The target was a THD domain-containing protein from Teleostei.

Target sequence: MLSSAASALLNVVLYSQVLFKSPSTVMGYIIQSWGSTNPETASTELLRCLQEMPDETPANSCYTAGIVQLHQGDELELVIPYRPQALVSMDADSTFFGVLQLN

Starting nanobody, numbered sequentially along the chain: EVQLVESGGGQVETGGSLRLSCQASGSTASISYYAWFRQRPGKEREFVATIELFLGLPTYGSSVKGRFTISRDNAKSTVYLQMNSLKPEDTAVYYCYAYRRGRSSWGQGTQVTVSS

In silico complex, binder last:
């Protein structure tokens, strides 16, 4: 009986920014990974970003970056928790997600 | 997939309290957040409360803030909505919601009726 093949270990730079327009006092997101082989596996949190929102002009950007280790075939997900009346600017200069493999 | 079953609805007088429960089953590992929505008679479904699971932070709709409290029990995969100081305007079908791995799951709803 064959076991599964070993996955390559990747060193990856993740970087992301989200521009929030929200009446909430704090907005943020996480970046997490999911293994590719088991749909019931738990995710792994890789990065998080939190920002206080200004009272009078409720807009702020939340930038984070880091080096993480992933396996070949892992999925990445940026999750913004639901907030009523929260808006995200989808302009590419304001909200983006990037991945750069180092090895 | 995640399956959600609500319970705890019923009839209560104005000023009373109810506690709704939502039991999650199936693929529940790493649910990102739970929420409650409601649909009042003749109205569209509206947001009530949410709790995200990486910081445990709740957020509430303006009409229920200060009266309703969302909470969870990770060991039981259960989320709750404590509803205090109920008003006739809170009469609605209440729906549990969960988000996991890019997928939304909805419960079938539980009726809450607030009489004067």

All structures and effects on binding described here were computed, and none has been tested by experiment.

The first trial, Leu55Lys in the nanobody's CDR2, made for a worse predicted binder. The leucine had rested against the target's Leu50, and the lysine gave up that contact while bringing a positive charge close to the target's Arg48. Lost hydrophobic packing and charge repulsion probably both counted. Farther away, the binder's Ser32 gained a hydrogen bond to the target's Gln32, but its Ser30 let go of the target's Ala42 and Ser43. The starting sequence remained the working design.

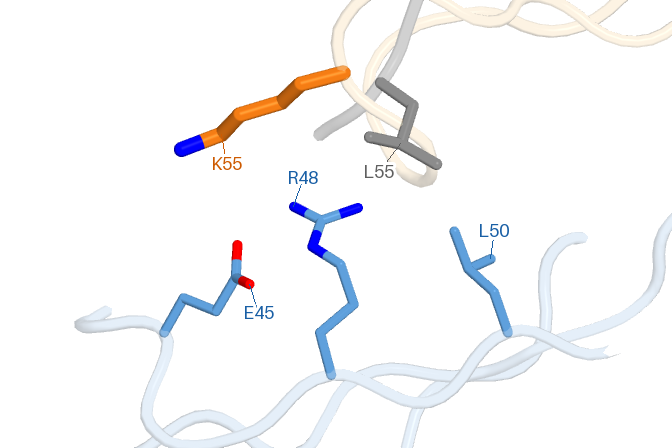
Leu55Lys near the target's Glu45, Arg48 and Leu50, with the old side chain in gray, the new one in orange and target residues in blue. Throughout, dashed lines are the polar contacts of just the one model drawn; some don't hold up in repeat predictions, and the text doesn't count them.

After Gly102Arg in CDR3, the predicted affinity was far lower. The glycine had hydrogen-bonded through its backbone to the target's Glu77, whereas the arginine variant could not be placed on the target with confidence. An arginine beside a glutamate looks attractive, but this spot may depend on the compactness or backbone freedom of glycine.

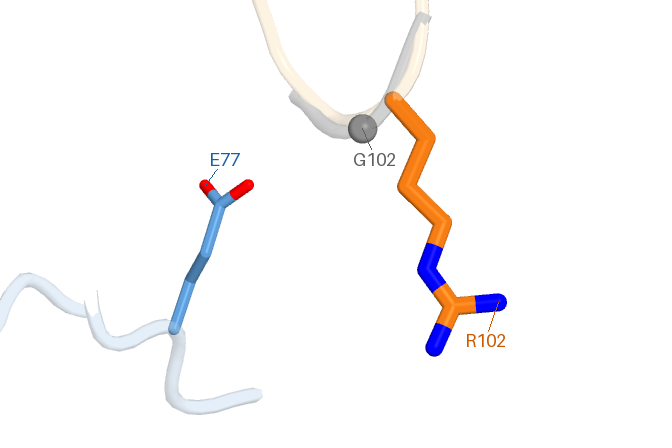
Gly102Arg beside the target's Glu77.

Ala29Lys in CDR1, together with Phe54His in CDR2, amounted to a downgrade in modeled binding. The alanine had touched the target's Ala42, while the lysine found no lasting partner. The phenylalanine had lain against the target's Ile30, Arg48 and Pro81, with a backbone hydrogen bond to Arg48. Of these the histidine kept only Ile30, although it also reached the target's Glu45 and hydrogen-bonded to it. Both positions had lost nonpolar contact, so either could have been responsible.

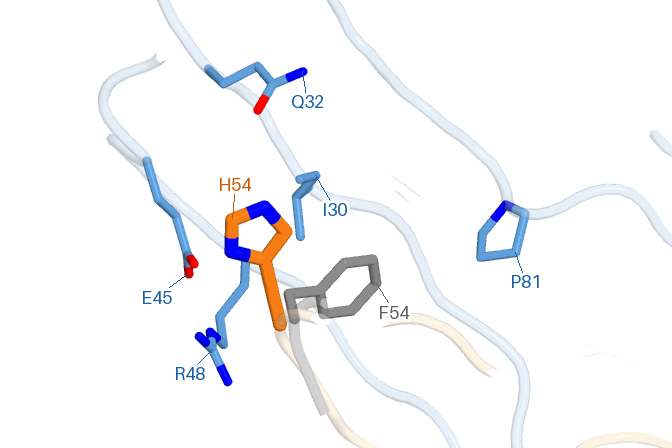
Phe54His among the target's Ile30, Glu45, Arg48 and Pro81.

With the working design as the baseline, Phe54Lys and Leu55Ile together lowered the computed affinity. The isoleucine held on to the target's Leu50 and added Ile30. The lysine preserved the backbone hydrogen bond to the target's Arg48, but lay against Glu45 instead of covering Ile30, Arg48 and Pro81. I would suspect the missing aromatic ring, though the paired substitutions could not establish that.

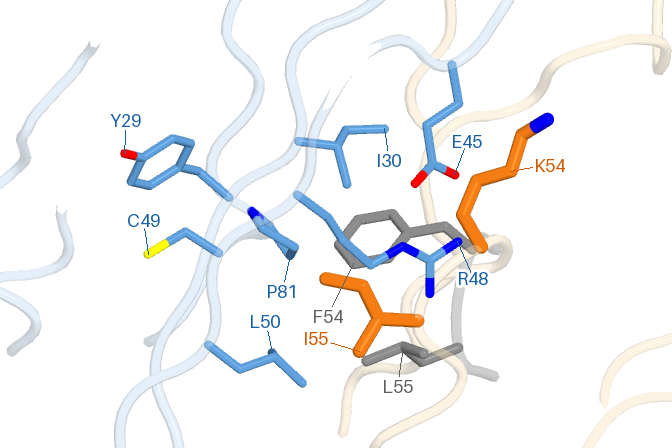
Phe54Lys and Leu55Ile with the target's Ile30, Glu45, Arg48, Leu50 and Pro81.

Against this target, Arg101Met in CDR3 made for a much worse binder in the predictions. The arginine had leaned on the target's Trp34, hydrogen-bonded to the backbone of Gly35 and formed a salt bridge with Glu75. With methionine, no reliable complex emerged. Methionine can mimic the greasy stem of an arginine but not its charged tip, which suggested that the polar interactions were important.

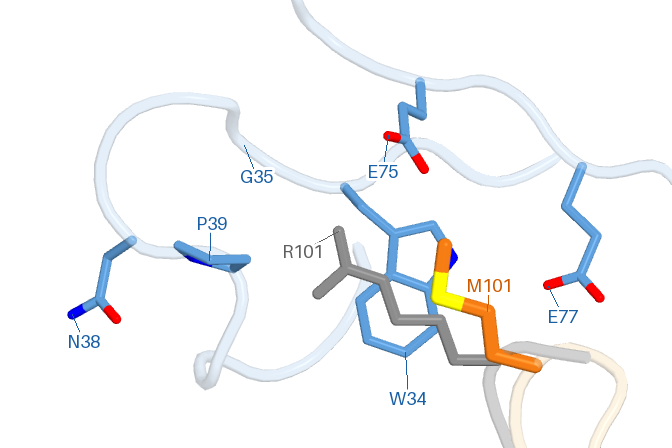
Arg101Met near the target's Trp34, Gly35 and Glu75.

After Phe54His on its own, the expected affinity was lower. The histidine again retained the target's Ile30 while losing Arg48 and Pro81, and the binder's neighboring Leu55 came away from the target's Leu50. A new contact between the binder's Tyr99 and the target's Val79 did not compensate. This substitution was thus costly even without Ala29Lys, presumably because a smaller, more polar ring covered this largely nonpolar patch less well.

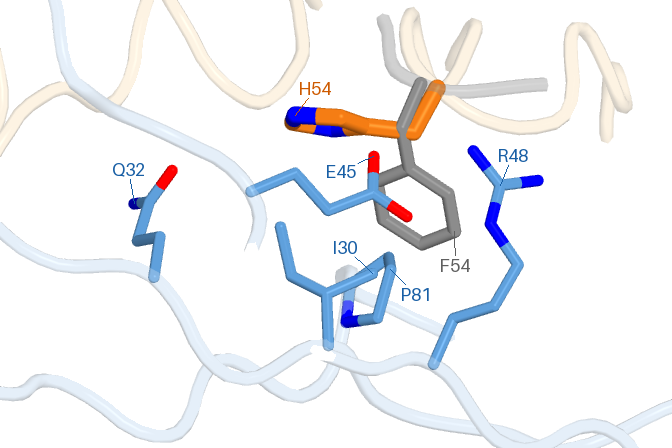
Phe54His with the target's Ile30, Arg48 and Pro81.

Glu52Asp in CDR2 came out as an upgrade to predicted binding, and it entered the working design. Both acids sat against the target's Pro81, and the only other difference was that the binder's Thr59 stopped packing against the target's Arg83. Those contacts did not explain the gain. Aspartate carries the same charge on a shorter, less flexible side chain, which may have fitted more easily.

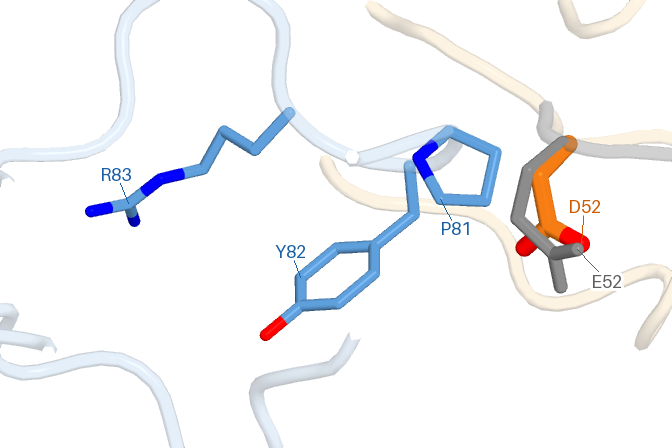
Glu52Asp beside the target's Pro81, Tyr82 and Arg83.

Relative to the new working design, Ser30Thr in CDR1 lowered the modeled affinity sharply. The serine had nestled against the target's Trp34, Ala42 and Ser43, hydrogen-bonding to both the backbone and the side chain of Ser43. The threonine variant had no dependable binding orientation. Since the hydroxyl was still available, the likely trouble was the added methyl group in a snug site.

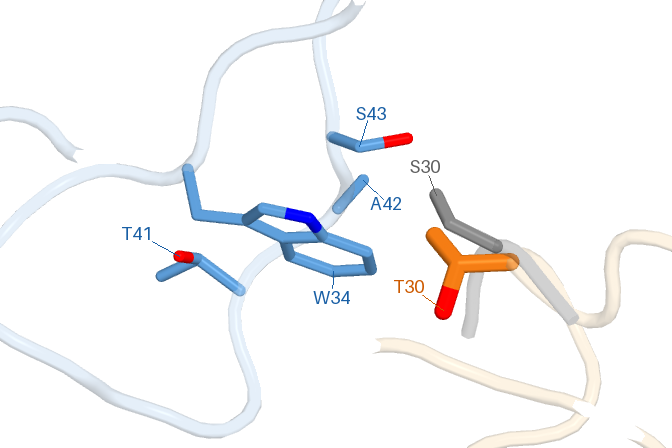
Ser30Thr among the target's Trp34, Ala42 and Ser43.

Leu53Met and Leu55Pro, both in CDR2, made for a better predicted binder and were carried forward with Asp52. Leu53 had made no consistent contact, but the methionine settled onto the target's Ile30 and Pro81, and its backbone hydrogen-bonded to Arg48. The proline surrendered the contact with the target's Leu50 and only grazed Arg48. The binder's Thr59 regained its packing on the target's Arg83, while its Thr50 left the target's Tyr82. The methionine may have supplied useful hydrophobic surface, and the proline may have shaped the loop to present it, but their contributions were not separated.

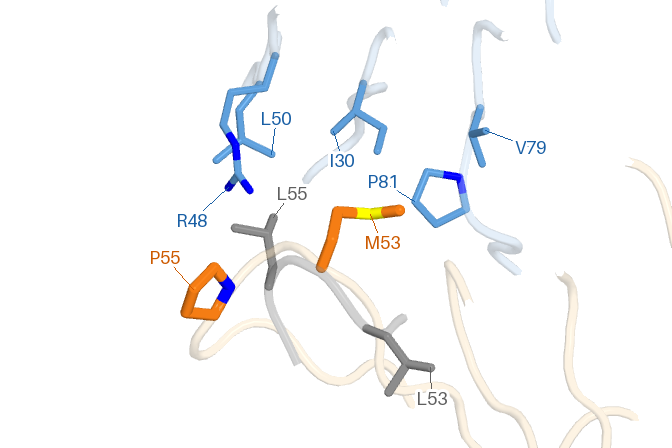
Leu53Met and Leu55Pro with the target's Ile30, Arg48, Leu50 and Pro81.

After Ser27Thr in CDR1 and Arg100His in CDR3, the computed affinity was much lower. Position 27 went from hydrogen-bonding with the target's Glu40 to simply touching it. Arg100 had lain on the target's Trp34 and hydrogen-bonded to the backbone at Pro39 and Thr41, and the histidine sustained none of this. The binder's Ser30 also lost its hold on the target's Ala42 and Ser43. Histidine was plausibly too short to reach that target loop, although the threonine may have shared in the damage.

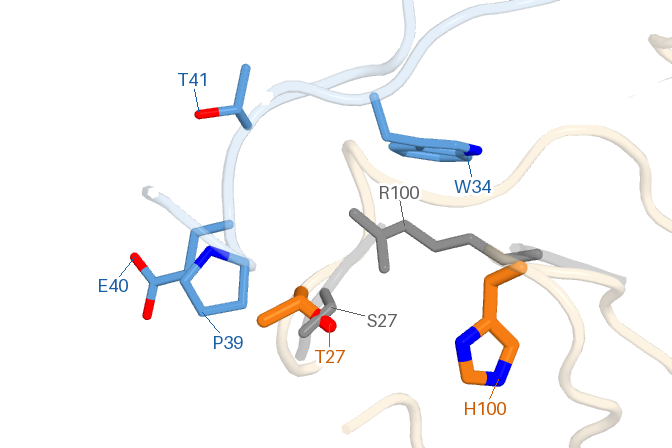
Arg100His and Ser27Thr near the target's Trp34, Pro39, Glu40 and Thr41.

Gly102Arg, now made in the design carrying Asp52, Met53 and Pro55, was a severe downgrade to expected binding. The glycine's backbone had still been bonded to the target's Glu77, and the arginine again left the position of the nanobody uncertain. The gains in CDR2 had not rescued this change in CDR3.

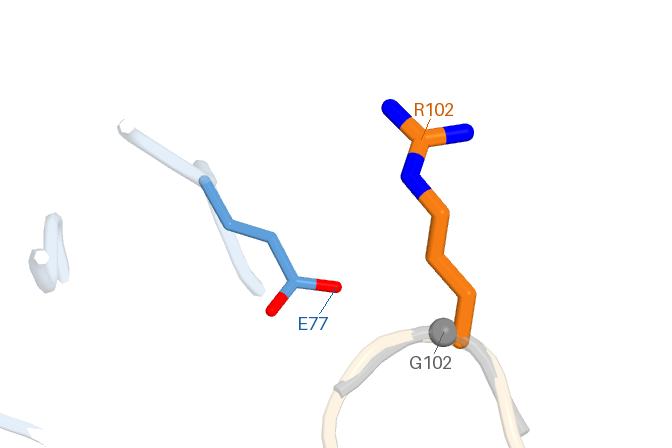
Gly102Arg next to the target's Glu77.

Compared with the working design, Ser27Arg and Arg101Phe together cut the predicted affinity steeply. They replaced the serine that hydrogen-bonded to the target's Glu40 and the arginine that engaged Trp34, Gly35 and Glu75, and no trustworthy complex resulted. Phenylalanine might stack on a tryptophan, but like methionine it offers nothing to a glutamate. That fitted the earlier result at position 101, while leaving the effect of Arg27 unknown.

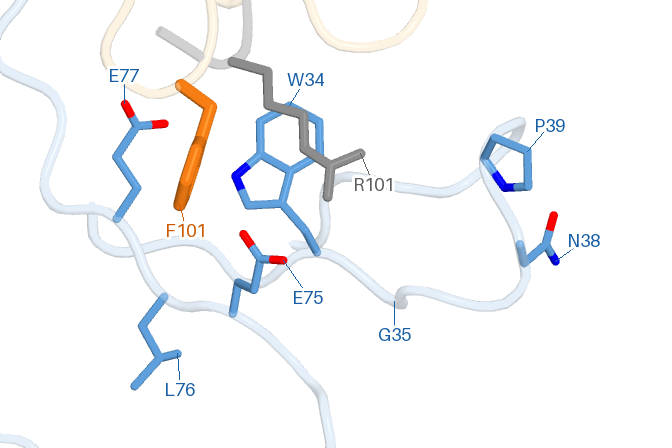
Arg101Phe with the target's Trp34, Gly35 and Glu75.

Ser30Gly combined with Gly102Ala made for a worse binder in the models. Without the serine side chain, position 30 lost its hydrogen bonds and merely brushed the target's Trp34, Ala42 and Ser43. The alanine kept the backbone hydrogen bond to the target's Glu77. In CDR2, Met53 slipped off the target's Pro81 and Phe54 off its Arg48. Taken with the threonine result, this suggested that serine was just the size for its site, though a cost from the alanine could not be excluded.

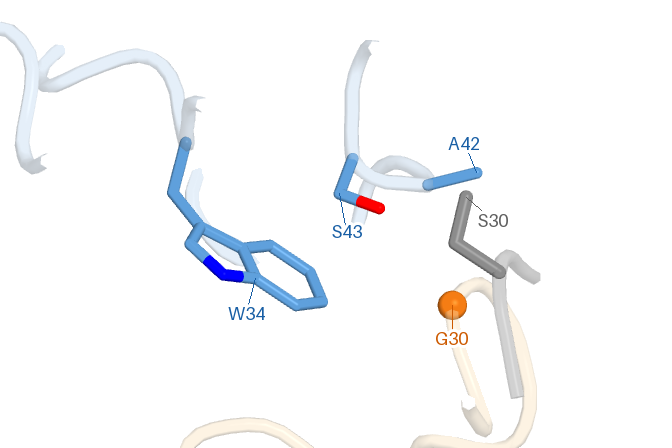
Ser30Gly beside the target's Trp34, Ala42 and Ser43.

After Leu57Glu in CDR2, the predicted affinity was higher, and the glutamate joined the working design. The leucine had touched the target's Val26, whereas the glutamate had no stable partner. Hydrogen bonds from the binder's Ser27 to the target's Glu40, and from its Thr59 to the target's Arg83, also disappeared. The contacts therefore gave no reason for the improvement. A negative charge may have suited a loop working near the target's Arg48 and Arg83, but that was conjecture.

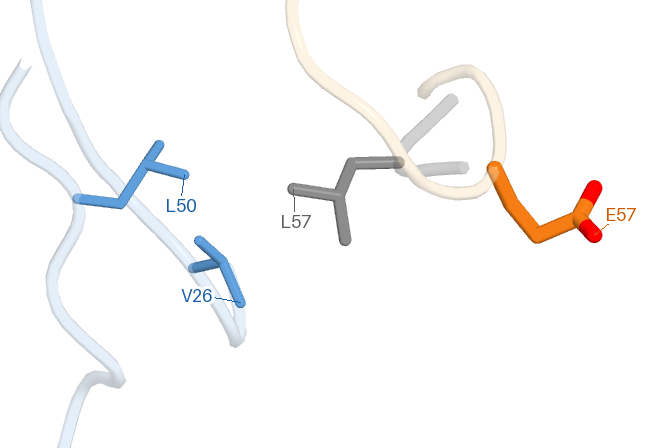
Leu57Glu near the target's Val26 and Leu50.

Phe54His paired with Gly102Ser was a major downgrade to computed binding. By then Phe54 spread across the target's Gly28, Tyr29, Ile30, Arg48, Leu50 and Pro81, while Gly102 still bonded to Glu77. The variant could not be positioned reliably. Histidine alone had done less harm in the starting design, so either the serine added to the loss or the ring had become more important in the remodeled loop.

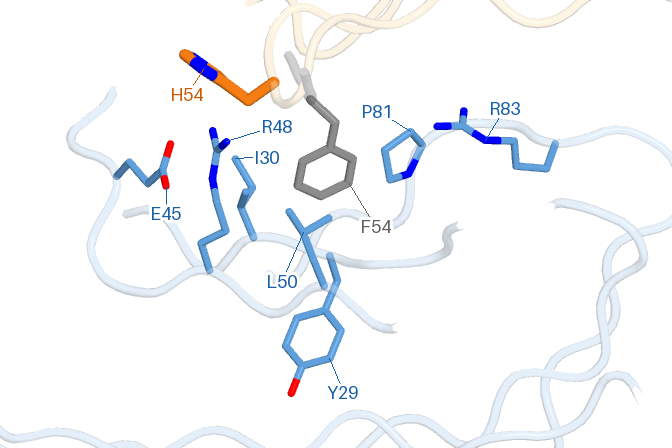
Phe54His, with the variant laid onto the earlier design's pose, near the target's Tyr29, Ile30, Arg48, Leu50 and Pro81.

With the working design as the baseline, Ser32Met in CDR1 and Phe54Val in CDR2 greatly lowered the expected affinity. The serine had only skimmed the target's Gln32 and Val79, the phenylalanine had covered the broad patch around Ile30, and the variant yielded no convincing arrangement. Valine is hydrophobic but was probably too small to stand in for the ring. Crowding by the methionine was also possible.

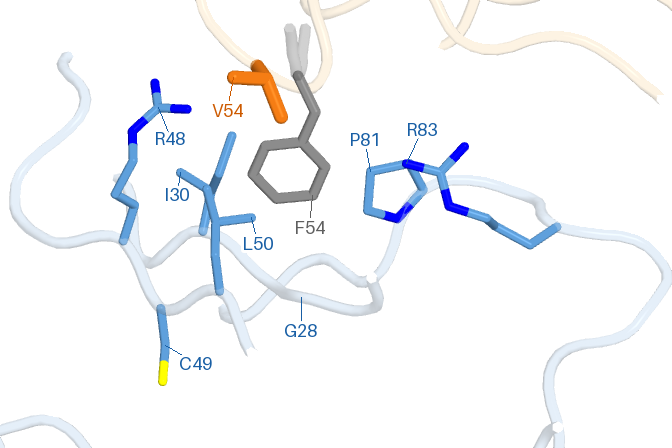
Phe54Val among the target's Gly28, Ile30, Arg48, Leu50 and Pro81.

Gly102Arg, made in the design that included Glu57, produced a far worse predicted binder. This time the model showed the arginine keeping the backbone hydrogen bond to the target's Glu77 and adding a salt bridge with Glu75, while the binder's Ser27 recovered its hydrogen bond to the target's Glu40. These favorable contacts did not account for the outcome. Strain in the loop, or competition with the binder's Arg101 for Glu75, might have outweighed them.

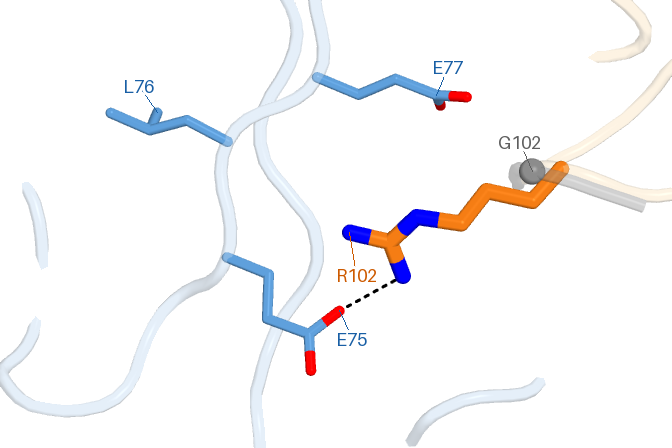
Gly102Arg beside the target's Glu75, Leu76 and Glu77.

The best design overall carried Glu52Asp, Leu53Met, Leu55Pro and Leu57Glu, all in CDR2. It was predicted to bind far better than the starting nanobody, and its interface was modeled with confidence.

Final sequence: EVQLVESGGGQVETGGSLRLSCQASGSTASISYYAWFRQRPGKEREFVATIDMFPGEPTYGSSVKGRFTISRDNAKSTVYLQMNSLKPEDTAVYYCYAYRRGRSSWGQGTQVTVSS

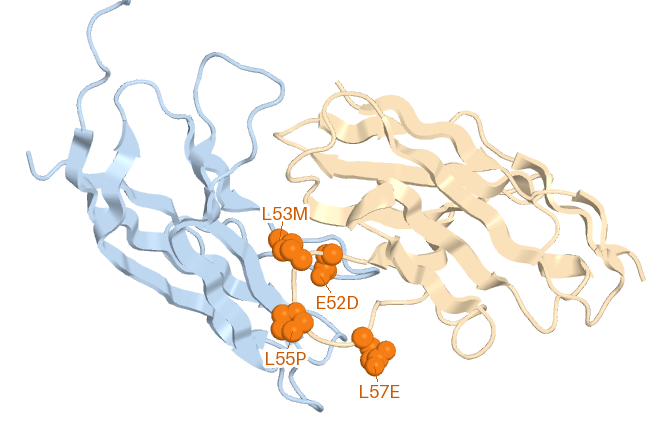
The whole final complex, with the target in pale blue, the binder in pale orange and the side chains that differ from the start as orange spheres.

What the predictions favored on this target was broad nonpolar coverage from CDR2, combined with closely fitted polar contacts from CDR1 and CDR3. The patch around the target's Ile30, Leu50 and Pro81 suited a large aromatic ring at binder position 54, with Met53 alongside reaching Ile30, Val79 and Pro81, and Pro55 following in the loop. A short acid was preferred at position 52, where the aspartate ended up in a salt bridge with the target's Arg83, and glutamate was preferred to leucine at 57 despite lacking a direct partner. The binder's Tyr33, Phe37, Phe47 and Thr59 covered the target's loop from Pro81 to Pro84, and its Tyr99 met Glu77 and Val79, though none of these was varied.

Around the target's Trp34, the models favored a small hydroxyl side chain at binder position 30 to bond with Ser43, and long, positively charged arginines at 100 and 101 to reach the target's backbone and, for Arg101, Glu75. Glycine was favored at 102, with its backbone against the target's Glu77. The changes to avoid were a lysine at 55 near the target's Arg48, a smaller or more polar residue at 54, branching at 30, loss of either arginine, and added bulk at 102, even when it offered a salt bridge.